Mutating a Minibinder Against Bacterial GTP Cyclohydrolase 1

The starting design is a 65-residue minibinder that lays two helices against bacterial GTP cyclohydrolase 1. Its first helix supplies most of the contact through aromatic and aliphatic side chains, while its second adds mainly polar and charged contacts.

Target sequence: MEQIDKQKIADAVKVILEAVGENPDREGLIDTPMRVARMYEEVFAGLKKDPSVHFDTIFEEQHEELVLVKDIRFSSMCEHHLVPFFGVAHVAYLPQNGRVAGLSKLARVVDDVSRRPQLQERITTTVAEIMMEKLKPLGVMVIMEAEHMCMTIRGVNKPGTKTITSAVRGAFKNDDKLRSEVLALIKHN

Starting binder sequence: GDDETEEERERRRRRRQAAALWWLIMLFEALIPFNEFNGGDEEENEEYREEIEILEDRIEELLSQ

In silico complex, binder last:
Amino acid sequence: MEQIDKQKIADAVKVILEAVGENPDREGLIDTPMRVARMYEEVFAGLKKDPSVHFDTIFEEQHEELVLVKDIRFSSMCEHHLVPFFGVAHVAYLPQNGRVAGLSKLARVVDDVSRRPQLQERITTTVAEIMMEKLKPLGVMVIMEAEHMCMTIRGVNKPGTKTITSAVRGAFKNDDKLRSEVLALIKHN
Amino acid sequence: GDDETEEERERRRRRRQAAALWWLIMLFEALIPFNEFNGGDEEENEEYREEIEILEDRIEELLSQ
């Protein structure tokens, strides 16, 4: 696994501060280059990973009822602005033919797809498509919810606004009751 | 030729600088939830909010010229 060069990122942030006319040595900014570099290191951690490998190991179980892993925290990088965004993902599938994934693998796929330059809707559809191809379930439903920084700053000024995206495949497309069941389970605390 | 007045050129320069500062504000806005995800304390978040305010004031100053 190739490591991200934090010092190179910190040096680039310092150059940006100088270019915008700031003093990168002033008290409020002296730590900023490394703070941003550590943030970028985390949100780019999936860049060189193949997310589909998490389904190379499949358990054989006689379980064909709904599986939902909810509240999977994720972080990503807006590819338009290179500003991170953060949220939660909910991933559901209906197993068939005895093919069941380990529960942690669903969260790891979300992480590997998310931690790179992205669009929220592409993360949502990519996770669903990987699951359909590798697990071969009856269906998949992925819901993602995140707050984007451009919604809270210039031009929009609506802090706290959340963007919701969903991807529905297979049995979930044709079964309103199944989709409603997933939504009810997501809201349940 | 160069038909742009010096006043027009200066105004355009200030707008470009303000846009770059706006991007920097977005990075500080992202540091707040990043800090929260990693269990950081509220004192750091208050530092970020203070810096955002300083940068917003600077943008306002640039655009009021």

All structures here are predicted, and each outcome comes from comparing computed interfaces, with nothing measured. Mutations are always in the binder, and each variant is judged against the parent sequence, meaning the best design up to that point.

What does Ala19Leu + Phe28Leu do in the first helix, where Ala19 has no steady target contact and Phe28 rests on target Leu29 and Thr32?

Result: The predicted effect is negative. The variant has no reliable pose, so its contacts cannot explain why, although losing the aromatic ring may contribute.

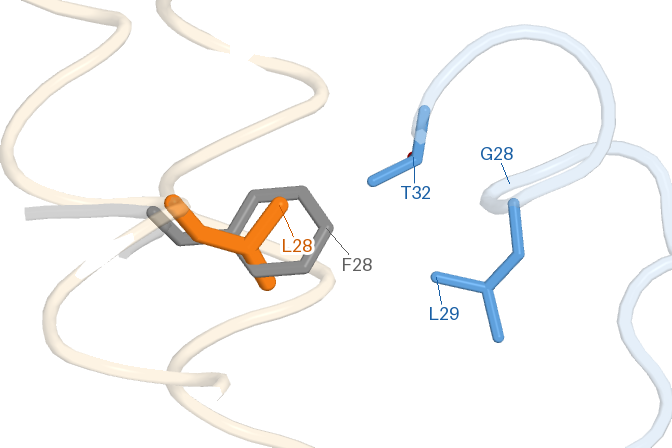
Phe28Leu is shown near target Leu29 and Thr32, with the old side chain gray, the new one orange and target residues blue. Each close-up shows one of several predicted models, with close polar atoms joined by dashes; some don't hold up in repeat predictions, and the text doesn't count them.

Binder Trp23 touches target Ile16 and hydrogen bonds to the backbone of target His81. Farther along the first helix, Phe34 meets target Arg38, Met39, Glu42 and Phe86, and Phe37 meets target Arg73 and Phe86. How does Trp23Leu + Phe34Ser + Phe37Asn fare?

Result: Predicted affinity decreases sharply, and the binder's placement becomes uncertain. Removing so much aromatic surface probably costs packing.

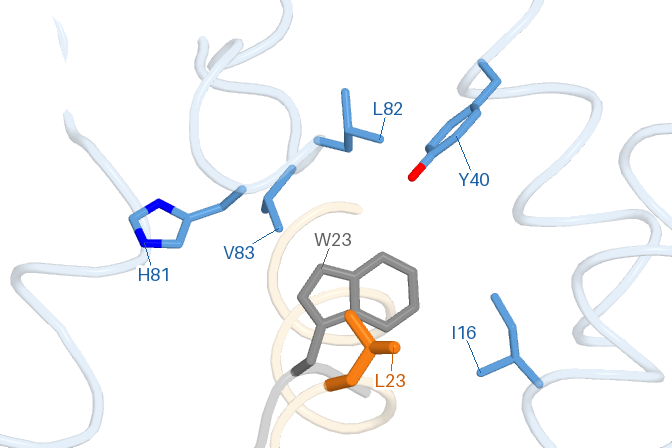
Trp23Leu is overlaid on the parent's pose beside target Ile16, His81 and Val83.

What follows from Phe28Val + Phe34Tyr + Arg58His? Besides those two first-helix rings, this changes second-helix Arg58, which forms a salt bridge with target Glu22 and hydrogen bonds to the backbone of target Val20.

Result: This variant is far inferior by the score. It yields no dependable pose, and the effects of its mutations cannot be separated.

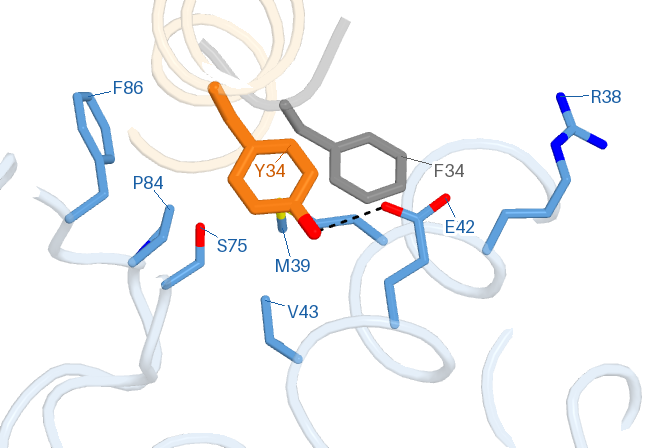
Phe34Tyr appears among target Arg38, Met39, Glu42 and Phe86.

What does Phe34Tyr do alone, adding a hydroxyl to the ring that lies against target Met39, Glu42 and Phe86?

Result: It is predicted to impair binding severely, leaving the pose unresolved. The site may lack room for the hydroxyl or a partner for it, and this mutation could suffice to explain the previous outcome.

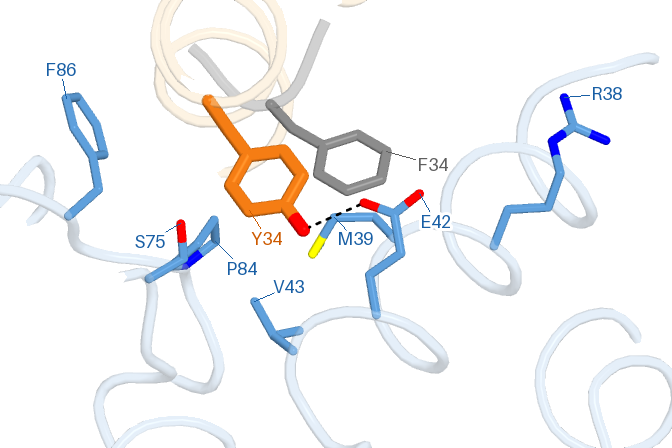
Phe34Tyr is drawn with target Met39, Glu42, Val43, Ser75 and Phe86.

First-helix Leu31 leans on target Arg35 and Met39. In the second helix, Glu44 grazes target Arg35, and Leu55 grazes target Glu22 and Arg26. What is the effect of Leu31His + Glu44Gly + Leu55Lys?

Result: Predicted affinity decreases, and no clear pose emerges. Histidine is more polar than leucine and glycine tends to loosen helices, but neither is an established cause.

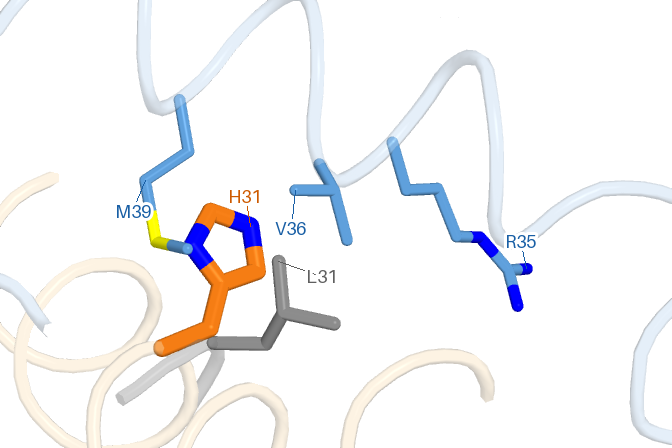
Leu31His is superimposed on the parent's pose near target Arg35, Val36 and Met39.

How does Leu21Tyr + Ala30Ser + Glu47Tyr compare with the parent sequence? Binder Leu21 touches target Val20, binder Ala30 sits against target Met39, Pro84 and Met149, and binder Glu47 forms a salt bridge with target Arg35.

Result: The predicted effect is strongly negative, with no trustworthy pose. A hydroxyl in nonpolar surroundings, a lost charge pair and added bulk are all possible reasons.

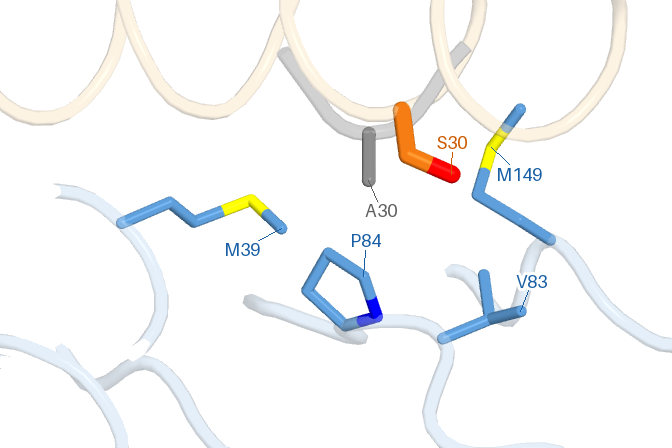
Ala30Ser is shown with target Met39, Val83, Pro84 and Met149.

Binder Phe37 lies against target Arg73 and Phe86, and its backbone hydrogen bonds to that arginine. What happens with Phe37Glu?

Result: Predicted affinity decreases greatly, and the binder cannot be placed with confidence. Glutamate could in principle pair with arginine, but the ring's packing seems to matter more here.

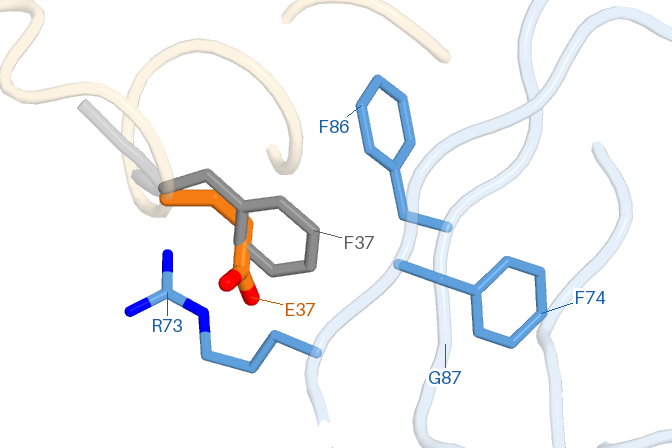
Phe37Glu is overlaid on the parent's pose beside target Arg73, Phe86 and Gly87.

What about Gln17Trp + Leu31Tyr + Tyr48Asn? Binder Gln17 hydrogen bonds to the backbone of target Val20, while binder Leu31 and Tyr48 both touch target Arg35, the tyrosine also through a hydrogen bond.

Result: The variant is inferior by the score. Its pose is uncertain, so the loss of those hydrogen bonds is only a possible explanation.

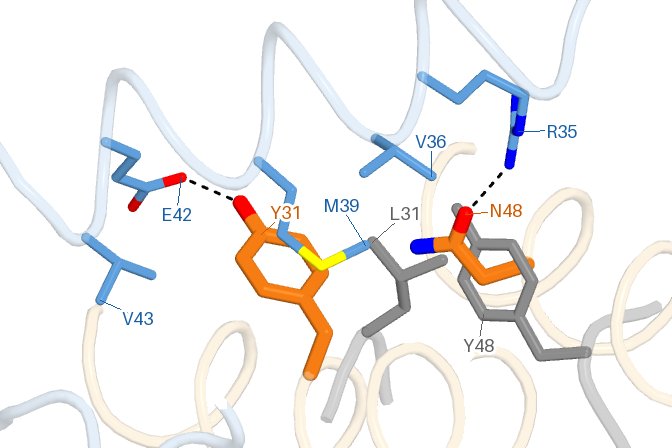
Leu31Tyr and Tyr48Asn appear with target Arg35, Val36 and Met39.

Binder Trp22 covers target Ile153 and Arg154, binder Ala30 faces target Met39, Pro84 and Met149, and binder Arg58 pairs with target Glu22. How does Trp22Ile + Ala30Glu + Arg58Asn fare?

Result: The combination is predicted to impair binding greatly and gives no reliable pose. Burying a larger, charged side chain at position 30 is a plausible cause, though it is not tested alone.

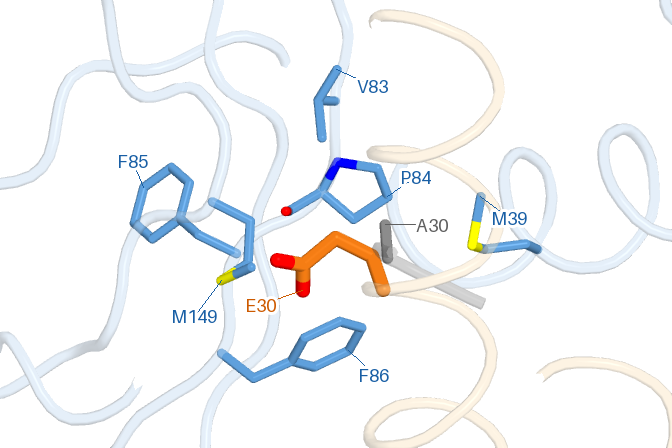
Ala30Glu is drawn among target Met39, Pro84, Phe86 and Met149.

What does Glu29Tyr + Pro33Arg do in the first helix, where Glu29 only brushes target Met149 and Pro33 touches target Phe86?

Result: The predicted effect is positive, and this variant becomes the parent sequence. Tyr29 lies against target Met149, Thr152 and Ile153. Arg33 keeps the contact with target Phe86, reaches target Met149 and forms a salt bridge with target Glu147. Broader packing, the charge pair and removal of a proline from a helix may all help, so the credit stays with the pair of mutations.

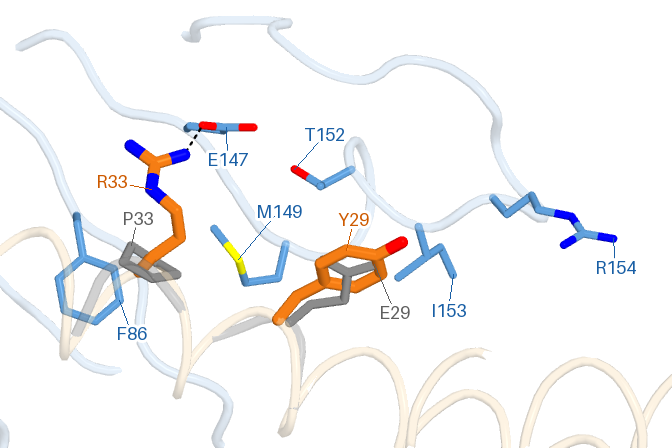
Glu29Tyr and Pro33Arg are shown with target Phe86, Glu147, Met149, Thr152 and Ile153.

In this parent, binder Leu27 lightly touches target Met39, Tyr40, Val83 and Pro84, binder Phe34 meets target Met39, Glu42 and Phe86, and binder Glu51 pairs with target Arg26. What follows from Leu27Glu + Phe34Lys + Glu51Arg?

Result: By the score it is far inferior, with no settled pose. It probably suffers from putting charges into largely nonpolar sites and setting arginine against arginine.

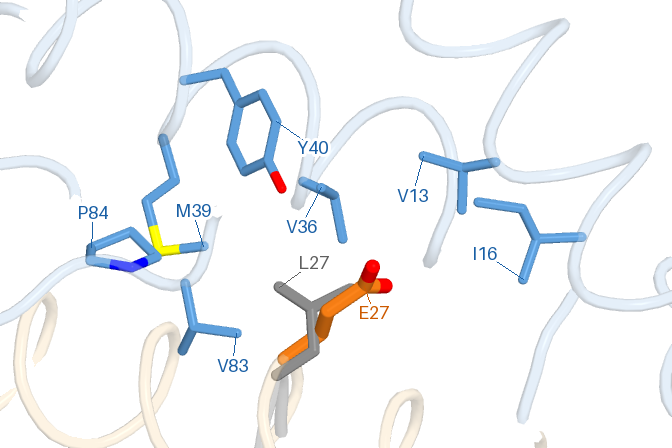
Leu27Glu is superimposed on the parent's pose near target Met39, Tyr40, Val83 and Pro84.

What is the effect of Ala30Leu, which enlarges the nonpolar side chain touching target Met39 and Pro84?

Result: Predicted affinity decreases steeply, and the pose becomes unreliable. Since leucine is also nonpolar, crowding is the likely reason. A tight space would also fit the earlier variants carrying serine or glutamate here.

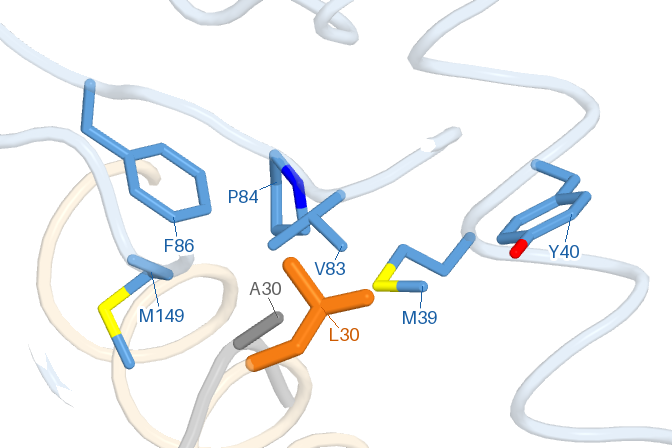
Ala30Leu appears among target Met39, Tyr40, Pro84 and Met149.

How does Leu31Tyr fare on its own, replacing a leucine that touches target Arg35, Val36 and Met39?

Result: It is predicted to improve binding and is carried forward. Tyr31 stays against target Arg35 and Met39 while leaving Val36, and binder Tyr48 gains packing and a hydrogen bond with target Thr32. The benefit may therefore come partly through Tyr48, which the earlier variant containing Leu31Tyr had replaced.

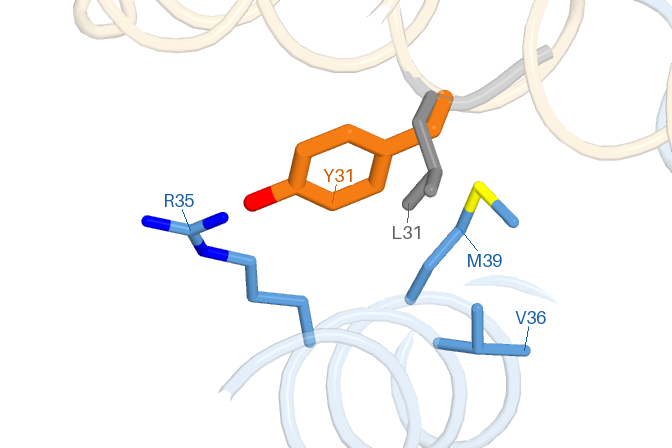
Leu31Tyr is drawn beside target Arg35, Val36 and Met39.

What happens with Tyr31Leu + Glu51Gln, which returns leucine to the site on target Arg35 and Met39 and neutralizes the salt-bridge partner of target Arg26?

Result: The predicted effect is negative. Leu31 regains target Val36 and Gln51 hydrogen bonds to target Arg26, but binder Tyr48 loses target Thr32 and binder Leu27 loses target Tyr40. Given the previous variant, removing the tyrosine is the likelier cause.

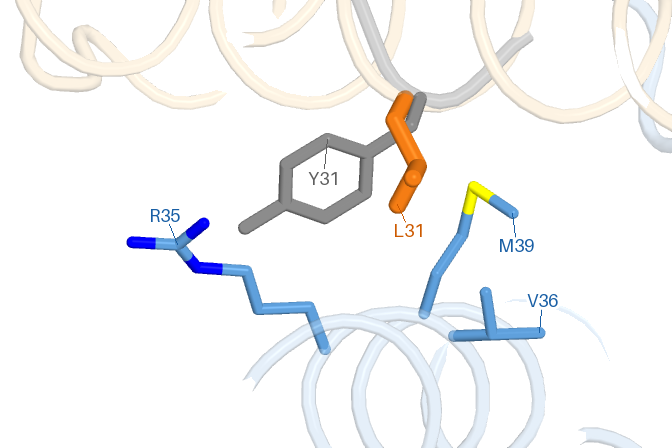
Tyr31Leu is shown beside target Arg35, Val36 and Met39.

Binder Trp22 rests on target Ile153 and Arg154, binder Phe28 on target Thr32, and binder Phe34 on target Met39, Glu42 and Phe86. What does Trp22Glu + Phe28His + Phe34Trp do?

Result: This set is predicted to impair binding severely. Glu22 retains only target Ile153, His28 scarcely reaches target Thr32, and Trp34 keeps the old ring's partners. Contacts shift elsewhere too, perhaps to accommodate the larger ring, but they do not clearly explain so large a drop.

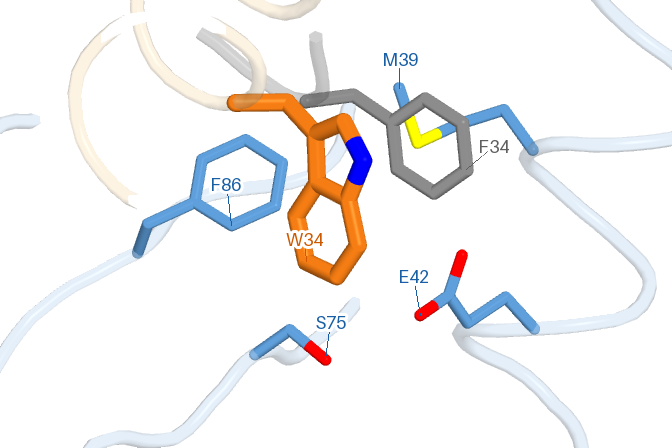
Phe34Trp appears with target Met39, Glu42, Ser75 and Phe86.

How does Trp22Glu + Leu55Phe + Arg58Tyr compare? Binder Trp22 covers target Ile153 and Arg154, binder Leu55 has no steady contact, and binder Arg58 bonds to target Glu22 and the backbone of target Val20.

Result: Predicted affinity increases, and all three mutations enter the parent sequence. Phe55 settles against target Leu17, Glu22 and Leu29, and Tyr58 both touches and hydrogen bonds to target Glu22. The binder's own Glu22 only skims target Ile153. The new second-helix packing plausibly outweighs the lost tryptophan contacts, though no mutation is isolated.

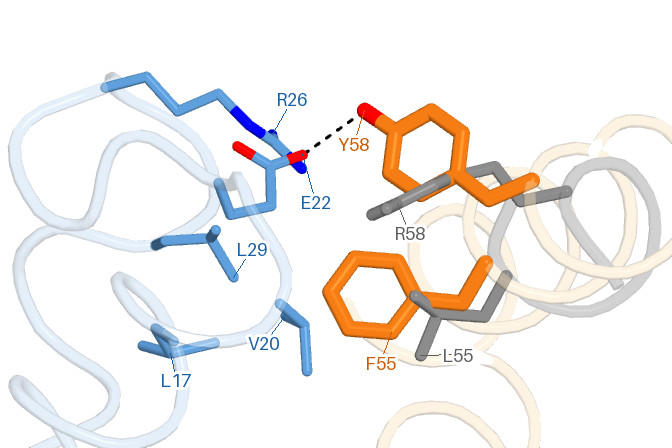
Leu55Phe and Arg58Tyr are drawn with target Leu17, Val20, Glu22 and Leu29.

What does Phe34Trp do alone, at the site formed by target Met39, Glu42 and Phe86?

Result: The predicted effect is strongly negative. Trp34 keeps target Glu42 but trades target Met39 and Phe86 for Val43, Ser75 and Arg115, while binder Met26, Tyr29 and Phe55 each lose some packing. The larger ring appears not to fit where phenylalanine sits.

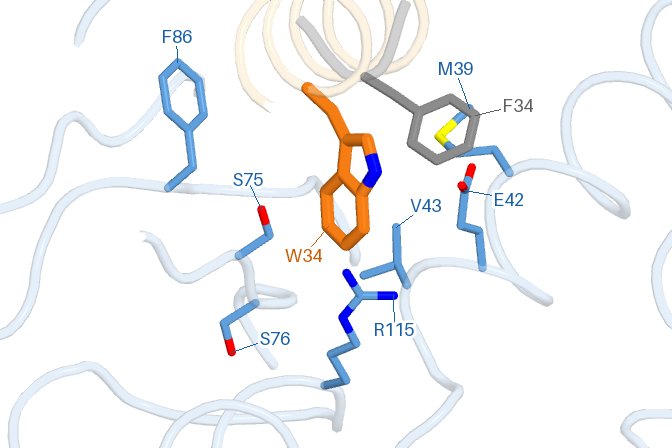
Phe34Trp is shown among target Met39, Glu42, Val43, Ser75, Phe86 and Arg115.

Binder Glu51 forms a salt bridge with target Arg26 and touches target Gly28 and Leu29. What is the effect of Glu51Gln by itself?

Result: Predicted affinity is essentially unchanged, and the parent sequence is kept. Gln51 hydrogen bonds to target Arg26 and preserves the packing, so the charge seems dispensable. This supports attributing the outcome of Tyr31Leu + Glu51Gln mainly to position 31.

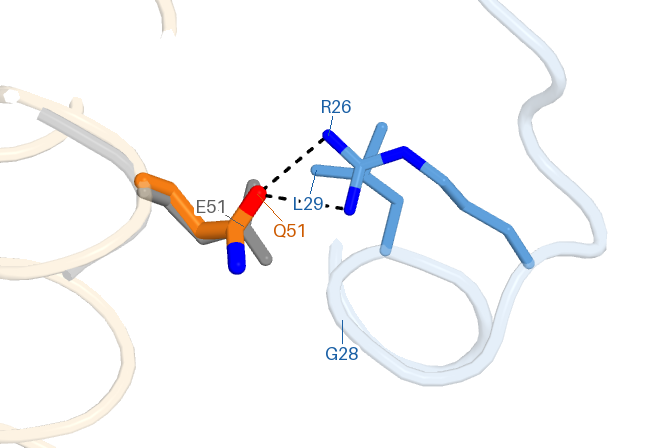
Glu51Gln appears beside target Arg26, Gly28 and Leu29.

The best design overall carries Trp22Glu + Glu29Tyr + Leu31Tyr + Pro33Arg + Leu55Phe + Arg58Tyr. It is far superior to the starting design by the score, and its interface is predicted with confidence.

Final binder sequence: GDDETEEERERRRRRRQAAALEWLIMLFYAYIRFNEFNGGDEEENEEYREEIEIFEDYIEELLSQ

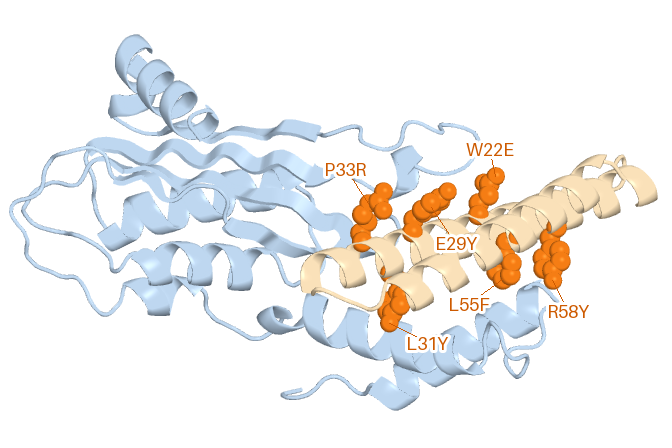
The final complex is shown with the target pale blue, the binder pale orange and the side chains that differ from the start as orange spheres.

The predictions favor a first helix that fits closely against target Met39, Pro84 and Phe86, with alanine at binder position 30 and phenylalanine at 34 and 37. Tyrosine is preferred to leucine at 31, apparently helped by binder Tyr48. Binder Tyr29 and Arg33 together extend the interface over target Met149 and Glu147, while binder Trp23, Leu24, Met26 and Leu27 supply nonpolar packing, though none is tested alone.

On the second helix, the predictions favor aromatic residues at 55 and 58 near target Leu17, Glu22 and Leu29, judged as a set with the replacement of binder Trp22. Binder Glu44 and Glu47 pair with target Arg35, and either glutamate or glutamine at 51 suits target Arg26. The changes to avoid are added bulk at 30, even a closely related aromatic at 34, glutamate in place of the ring at 37 and, less certainly, new charges within the nonpolar center of the interface.